Designing a minibinder against an ACT domain-containing protein

The starting design is a 70-residue minibinder that lays its first strand alongside a strand of the target, an ACT domain-containing protein from the Bacteroidota/Chlorobiota group.

Target sequence, possibly one domain of the protein: MAKTKRVTYFKTRVEDRPGALLALAQDLKSKELGLIALKGVSQGGHGEILVVAKNADKLREHWNAAGILAEEGTAFLISGTDKTGALVKSLEALKEAGVNIVAIEAVAAGEKFGTVVWVDPADIEKTAQALRVK

Starting binder sequence: SERYVLNIRWDDDDELFASFRNDDDGSSLVITIDKDGKMKIESESDNATDEFIKEAKKLAKIFFEVMKAD

Backbone model:
Amino acid sequence: MAKTKRVTYFKTRVEDRPGALLALAQDLKSKELGLIALKGVSQGGHGEILVVAKNADKLREHWNAAGILAEEGTAFLISGTDKTGALVKSLEALKEAGVNIVAIEAVAAGEKFGTVVWVDPADIEKTAQALRVK
Amino acid sequence: SERYVLNIRWDDDDELFASFRNDDDGSSLVITIDKDGKMKIESESDNATDEFIKEAKKLAKIFFEVMKAD
């Protein structure tokens, strides 16, 4: 069965150079800032890293203190152990509610999948209702 | 310029799922690491080079170790 929950994402920017992602990972480890998801994109000499933290308040405090918190917002995590119907049903619910998906990143391996869905901030509550998230 | 995309997810069972993609040449790789640290390549594109795979495995392993150190 798919699990769907509201999550807080945080964005930071990194230099597009060797070791930048490793340095980020080591810093998170040293502060015990666990992640649920990470998305990295590099292009044109710079990179953006978006994370969903296990403890959002703790990550926010650290990235604010370090001066690298570029953006914060709400996204939705859809995960499960049956990829053949659960994700499609969730996407159909969003279509029926008139929600435009801004970005989606899905990884499936074997019977498991994990998907983070970003929507327009104005659609957050409509999305939560369509996905039956509290 | 080259566009590189990386997605890493952890679940409640401390299993890692990692997807690596180079949008310029279409190379791609999906790696999983289970809770015991067993790494598996779930898929790879035909054009994935040995160096691409080697670097992706290195990153997946580093993030797995980072997340496991509670």

Binder Y4, L6, I8 and W10 form backbone hydrogen bonds with target S42, G40, L38 and I36, respectively. The binder's helix rests against target L21, L22, A25 and K29, while binder D11, D13 and E15 form salt bridges with target K112.

Every structure and binding effect described here is computed, not measured. Each mutant is made from, and compared with, the best design so far, called the baseline.

What does F63→L do in the binder's helix?

Prediction: The mutant is a poorer predicted binder. Phenylalanine lies against target L21, A25 and L38, whereas leucine loses L21 and only grazes the other two. The smaller side chain probably leaves this hydrophobic patch underfilled.

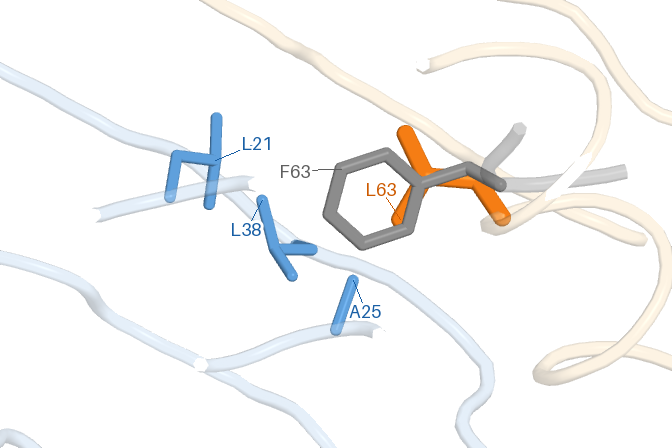
F63→L near target L21, A25 and L38, with the old side chain in gray, the new one in orange and target residues in blue. Dashes in these pictures mark polar contacts in a single prediction; some don't hold up in repeat predictions, and the text doesn't count them.

How does the charge reversal E65→K fare in the same helix?

Prediction: The calculation finds little difference, and the baseline stays. Glutamate only brushes target K29, while lysine lies against it. Either charge is tolerated, which suggests that this position contributes little electrostatically.

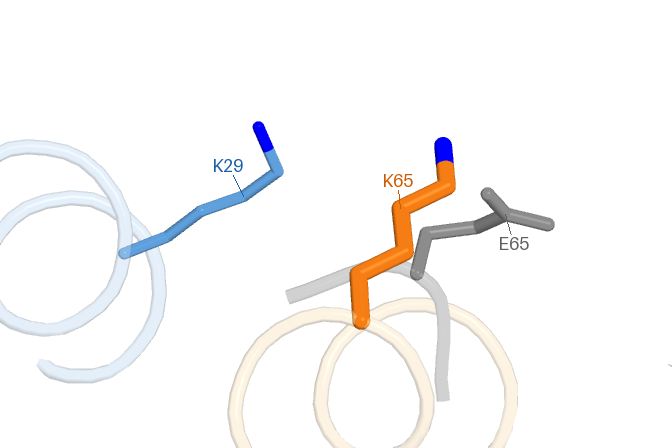
E65→K beside target K29.

Does I62→L, also in the helix, make a difference?

Prediction: The two designs are about level by the score, so isoleucine stays. Leucine keeps the contact with target L22 and adds target A25. Both side chains are hydrophobic and equal in size, and either seems adequate here.

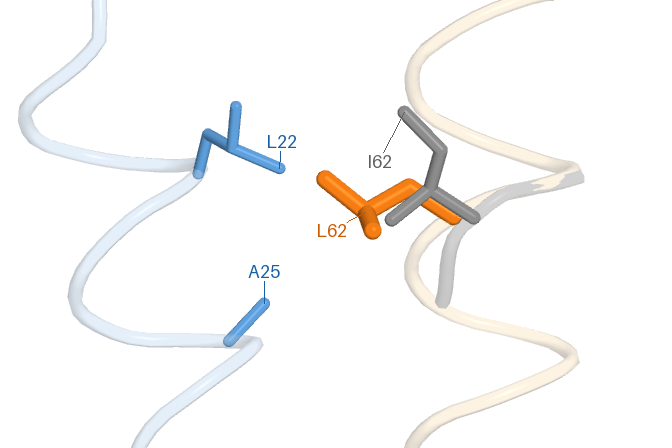
I62→L with target L22 and A25.

What happens with V66→D, further along the helix?

Prediction: This mutant is expected to be a far weaker binder. Valine nestles against target A25 and K29, but with aspartate the complex cannot be modelled reliably, so there are no new contacts to read. A likely cause is the cost of stripping water from a charged group in a spot suited to a nonpolar one.

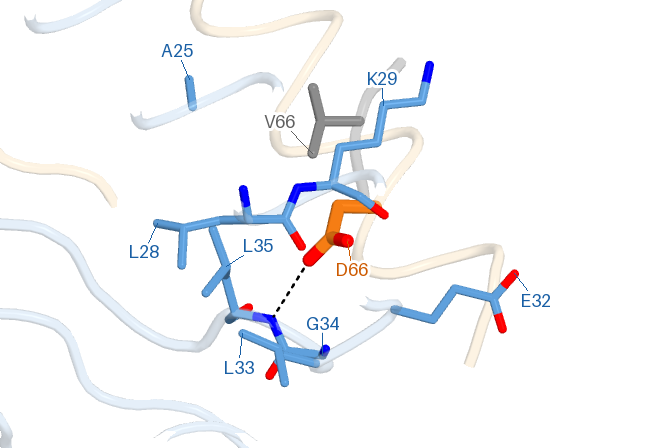
V66→D with target A25, L28, K29 and the stretch from E32 to L35.

What is the effect of L6→E in the binder's first strand?

Prediction: The calculation disfavors it. Glutamate keeps the backbone hydrogen bond to target G40 but loses leucine's contacts with target L21 and L38. The binder shifts, and the bond between binder Y4 and target S42 is lost. A polar side chain appears ill suited to this hydrophobic surface.

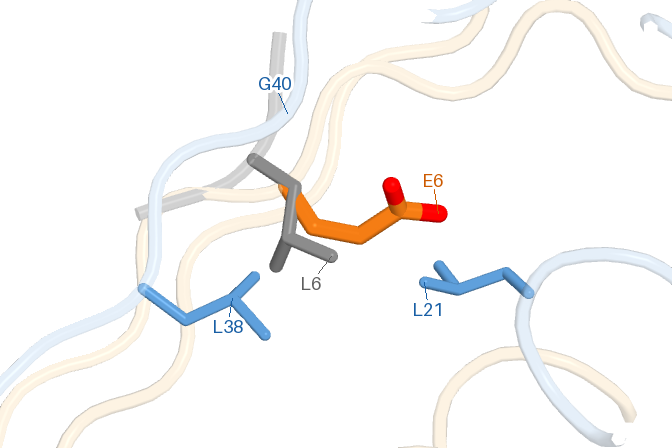
L6→E with target L21, L38 and G40.

How does D13→Q, in a binder loop, compare?

Prediction: Expected binding is essentially unchanged, and the mutation is not kept. Aspartate's salt bridge to target K112 gives way to a glancing contact. Binder D11 and E15 also pair with that lysine, which may make this bridge dispensable.

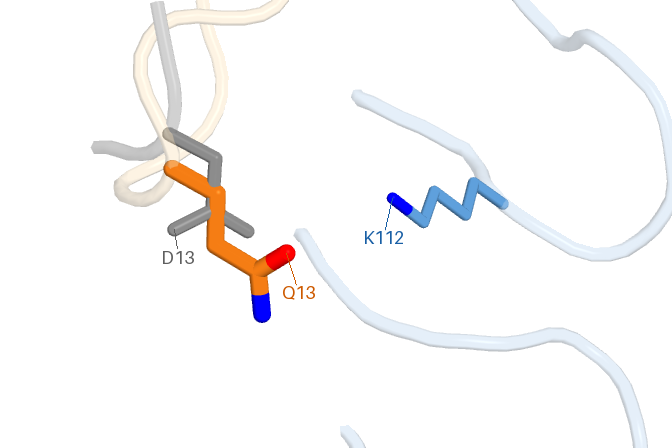
D13→Q beside target K112.

What about F63→I in the helix?

Prediction: The mutant is inferior by the score. Of phenylalanine's partners, target L21, A25 and L38, isoleucine retains only a faint touch on A25. The binder moves and loses its backbone bonds to target S42 and G40. The ring may help hold both helix and strand in place.

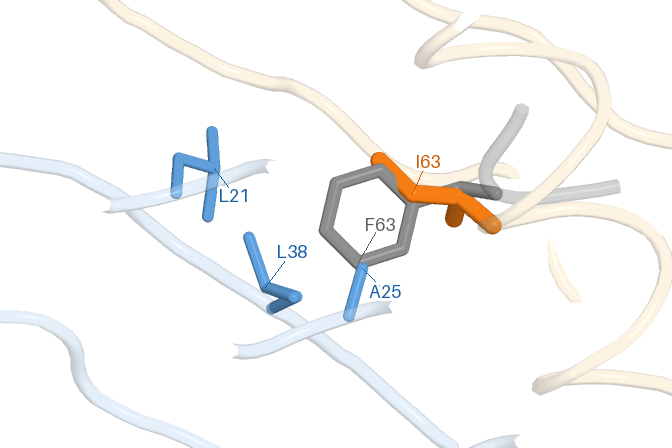
F63→I with target L21, A25 and L38.

What follows from I8→P in the first strand?

Prediction: It gives a far poorer predicted binder. Isoleucine contacts target L38 through both its side chain and backbone hydrogen bonding, while the proline mutant yields no dependable model of the complex. Proline has no backbone NH to donate and fits strands badly, so it probably disrupts the pairing.

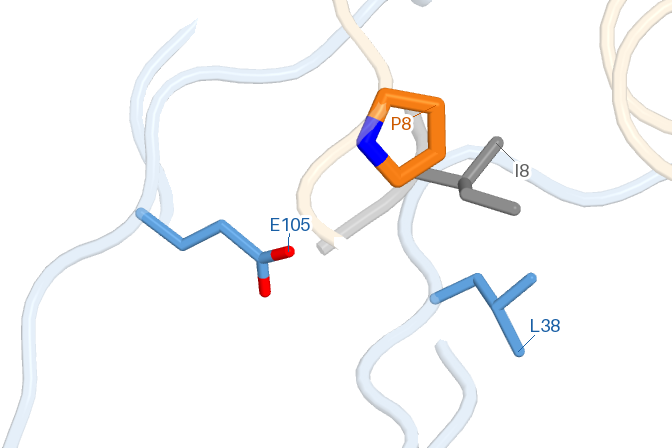
I8→P with target L38 and E105.

How does F17→L fare in the binder's second strand?

Prediction: The calculation favors this mutant, which becomes the baseline. Phenylalanine rests on target A109 and K112, whereas leucine lies along target V107, A108 and A109. Binder W10 also gains contact with target L38. The smaller, flexible side chain seems to settle more snugly onto these small nonpolar residues.

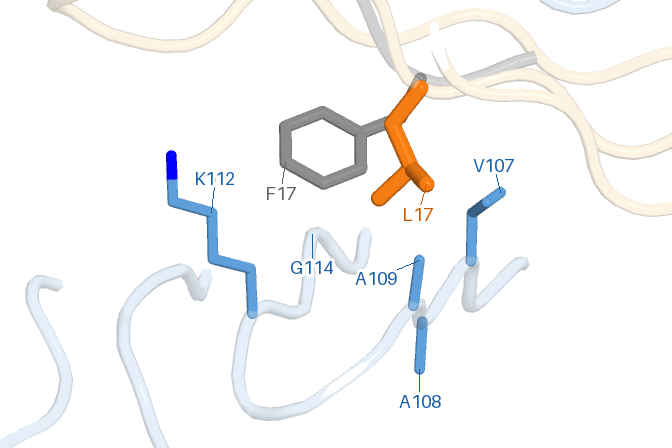
F17→L with target V107, A108, A109, K112 and G114.

What does F63→W do in the helix?

Prediction: Binding is expected to be weaker. Tryptophan keeps target A25 and L38 and reaches target L28 and L35, but gives up target L21. Binder R3 also loses touch with target Q43. All three replacements at this position lose L21, suggesting that phenylalanine's particular fit matters more than bulk.

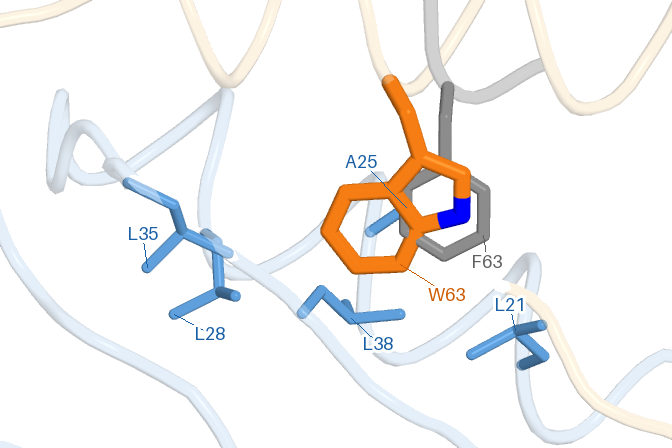
F63→W with target L21, A25, L28, L35 and L38.

How does L6→N in the first strand compare?

Prediction: It is a poorer predicted binder. In the current baseline, leucine sits against target L38 and G40 and makes a backbone bond to G40. Asparagine loses that bond and merely skims target L38, K39 and G40, and the neighboring bond to target S42 goes too. Together with glutamate, this points to a need for hydrophobicity rather than just neutrality.

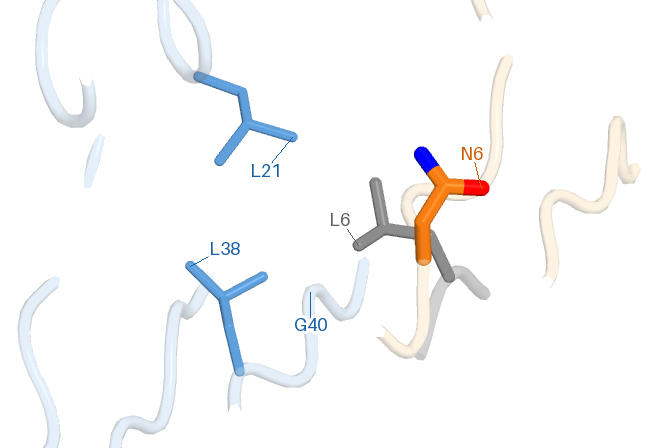
L6→N with target L21, L38 and G40.

What is the result of V66→T in the helix?

Prediction: The mutant is far inferior by the score. Threonine holds on to target K29 but loses target A25, while binder I8 and W10 lose side-chain contact with target L38 and A37, respectively. Threonine is shaped like valine, with a hydroxyl replacing a methyl, so polarity is the likely problem, as with aspartate.

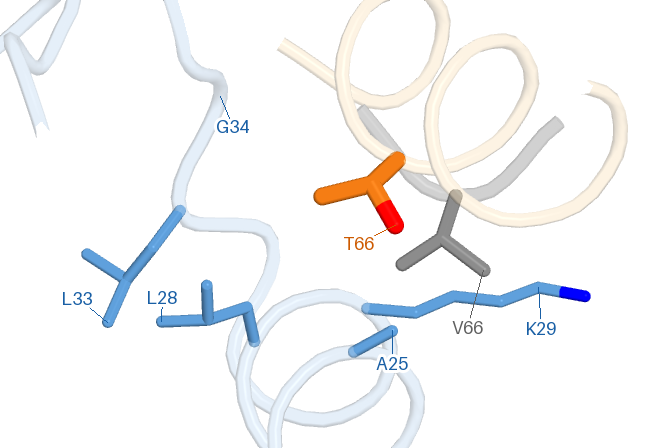
V66→T with target A25, L28, K29, L33 and G34, the old binder overlaid on the new pose.

Does V5→L in the first strand change anything?

Prediction: The mutant is disfavored by the calculation. Both residues touch target V41, and contacts elsewhere are both gained and lost, offering no clear explanation. Valine's greater preference for strands may play a part.

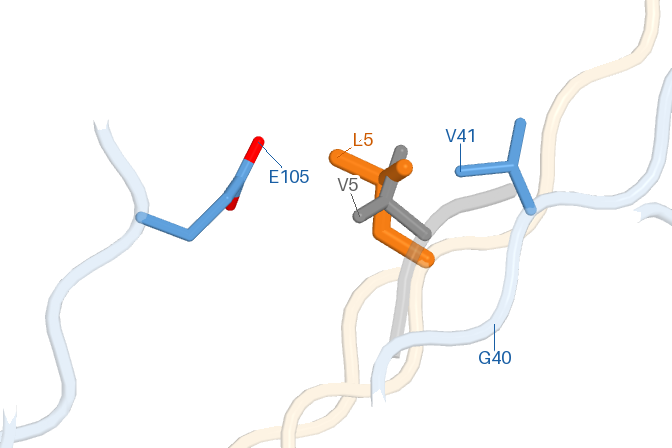
V5→L with target G40, V41 and E105.

What comes of N7→F in the same strand?

Prediction: This is a far better predicted binder, and it becomes the baseline. Asparagine touches target K39, E105 and V107 and hydrogen-bonds to E105. Phenylalanine gives up that bond but keeps all three neighbors and adds target A106 and V116. Covering the valines and the nonpolar stems of the charged residues apparently outweighs the lost polar bond.

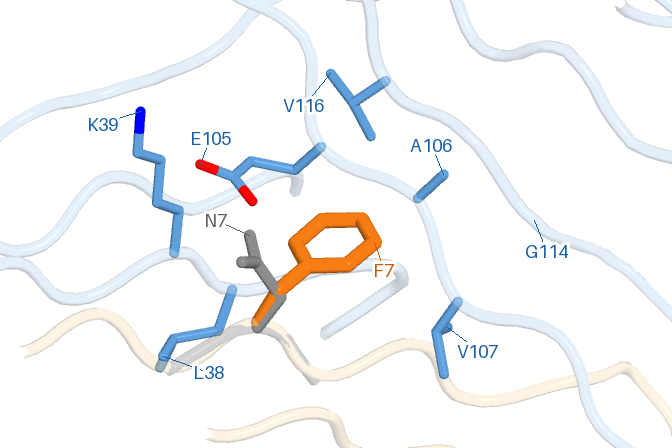
N7→F with target L38, K39, E105, A106, V107, G114 and V116.

How does Y4→N fare near the start of that strand?

Prediction: The calculation has no real preference, and tyrosine stays. Both residues make the same backbone hydrogen bond to target S42, an interaction that needs no particular side chain.

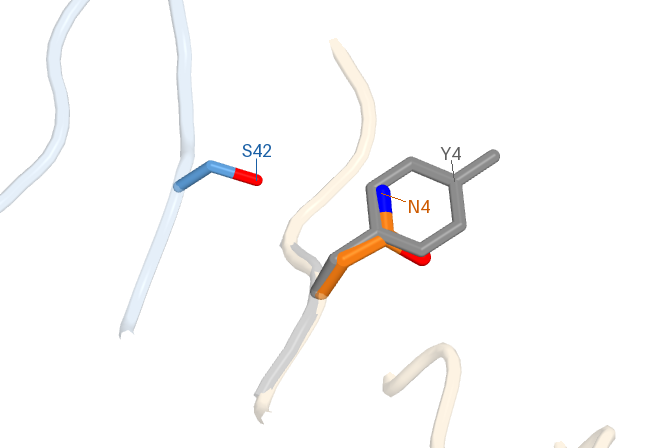
Y4→N beside target S42.

What does M67→F do near the end of the helix?

Prediction: The mutant is expected to be a stronger binder and is carried forward. Methionine contacts target L35, while phenylalanine spans target L35, I36, A37 and L38, and its backbone hydrogen-bonds to target K54. Binder W10 loses target L35, but binder R9 gains a hydrogen bond to the backbone of target T115. The broad ring plausibly fills the space between the binder's helix and the target's strand more completely.

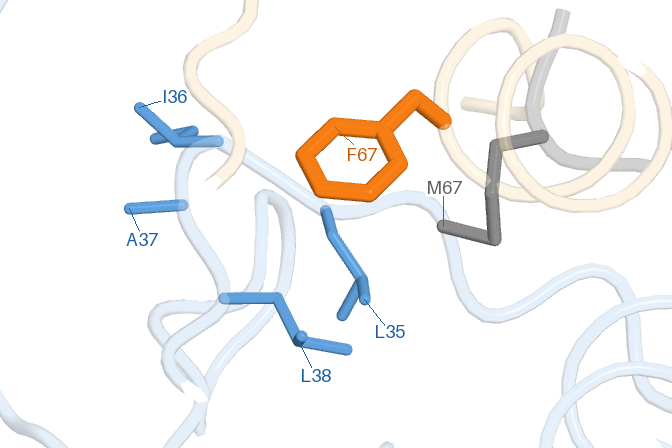
M67→F with target L35, I36, A37 and L38, the old binder overlaid on the new pose.

What is the effect of S19→Q in the second strand?

Prediction: It is on a par with the baseline by the score and is not adopted. Glutamine keeps serine's contact with target V107 and adds a hydrogen bond to the backbone of target A106. That bond may only repay the cost of displacing water and ordering a longer side chain.

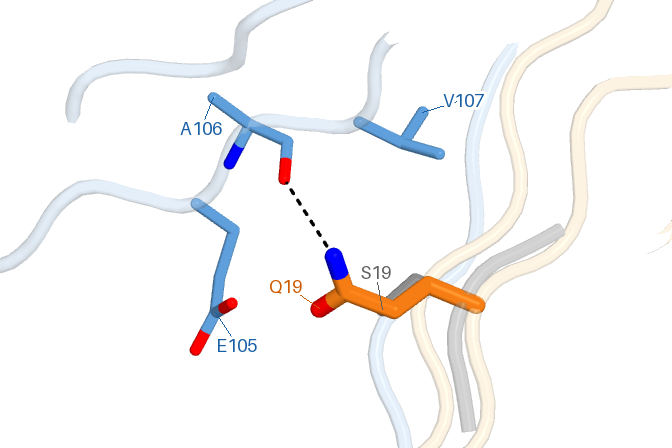
S19→Q with target E105, A106 and V107.

And E15→D, also in the second strand?

Prediction: The mutant is a poorer predicted binder, so glutamate stays. Both acids form a salt bridge with target K112, and the contacts do not explain the difference. Aspartate's shorter reach or lower strand preference could contribute.

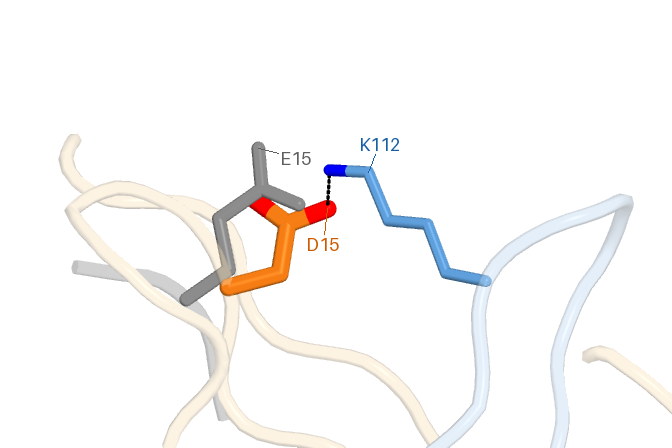
E15→D beside target K112.

The best design overall carries F17→L + N7→F + M67→F. It is a far better predicted binder than the starting design, and its interface is modelled with confidence.

Final binder sequence: SERYVLFIRWDDDDELLASFRNDDDGSSLVITIDKDGKMKIESESDNATDEFIKEAKKLAKIFFEVFKAD

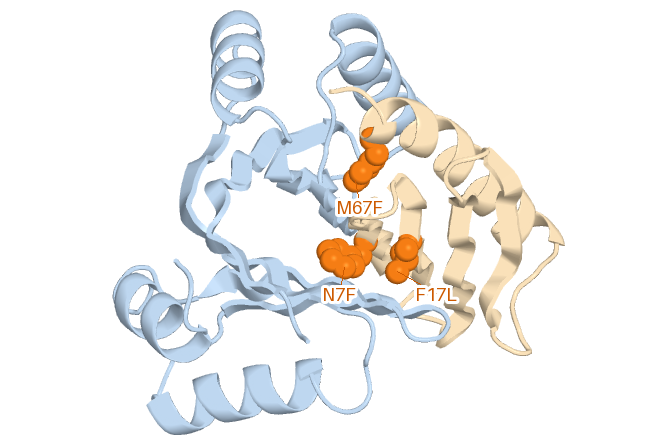
The final complex, with the target in pale blue, the binder in pale orange and the side chains that differ from the start as orange spheres.

What does this target want from a binder?

The predictions favor an unbroken strand pairing, from binder positions 4, 6, 8 and 10 to target S42, G40, L38 and I36, with well-fitted hydrophobic side chains on both faces. On one face, they favor leucine at binder position 6 against target L38, phenylalanine at 63 against target L21, A25 and L38, nonpolar valine at 66 against target A25, and phenylalanine at 67 across target L35 to L38. On the other, they favor phenylalanine at binder position 7 over target V107 and V116, leucine at 17 against target V107 and A109, and valine at 5 against target V41. Near target K112, glutamate is preferred to aspartate at binder position 15.

The calculation disfavors proline at binder position 8, polar or charged residues at 6 and 66, and both smaller and larger substitutes for phenylalanine at 63. Binder positions 4, 13, 19, 62 and 65 tolerate the substitutions tried, and the extra contacts made at the last three bring no predicted gain.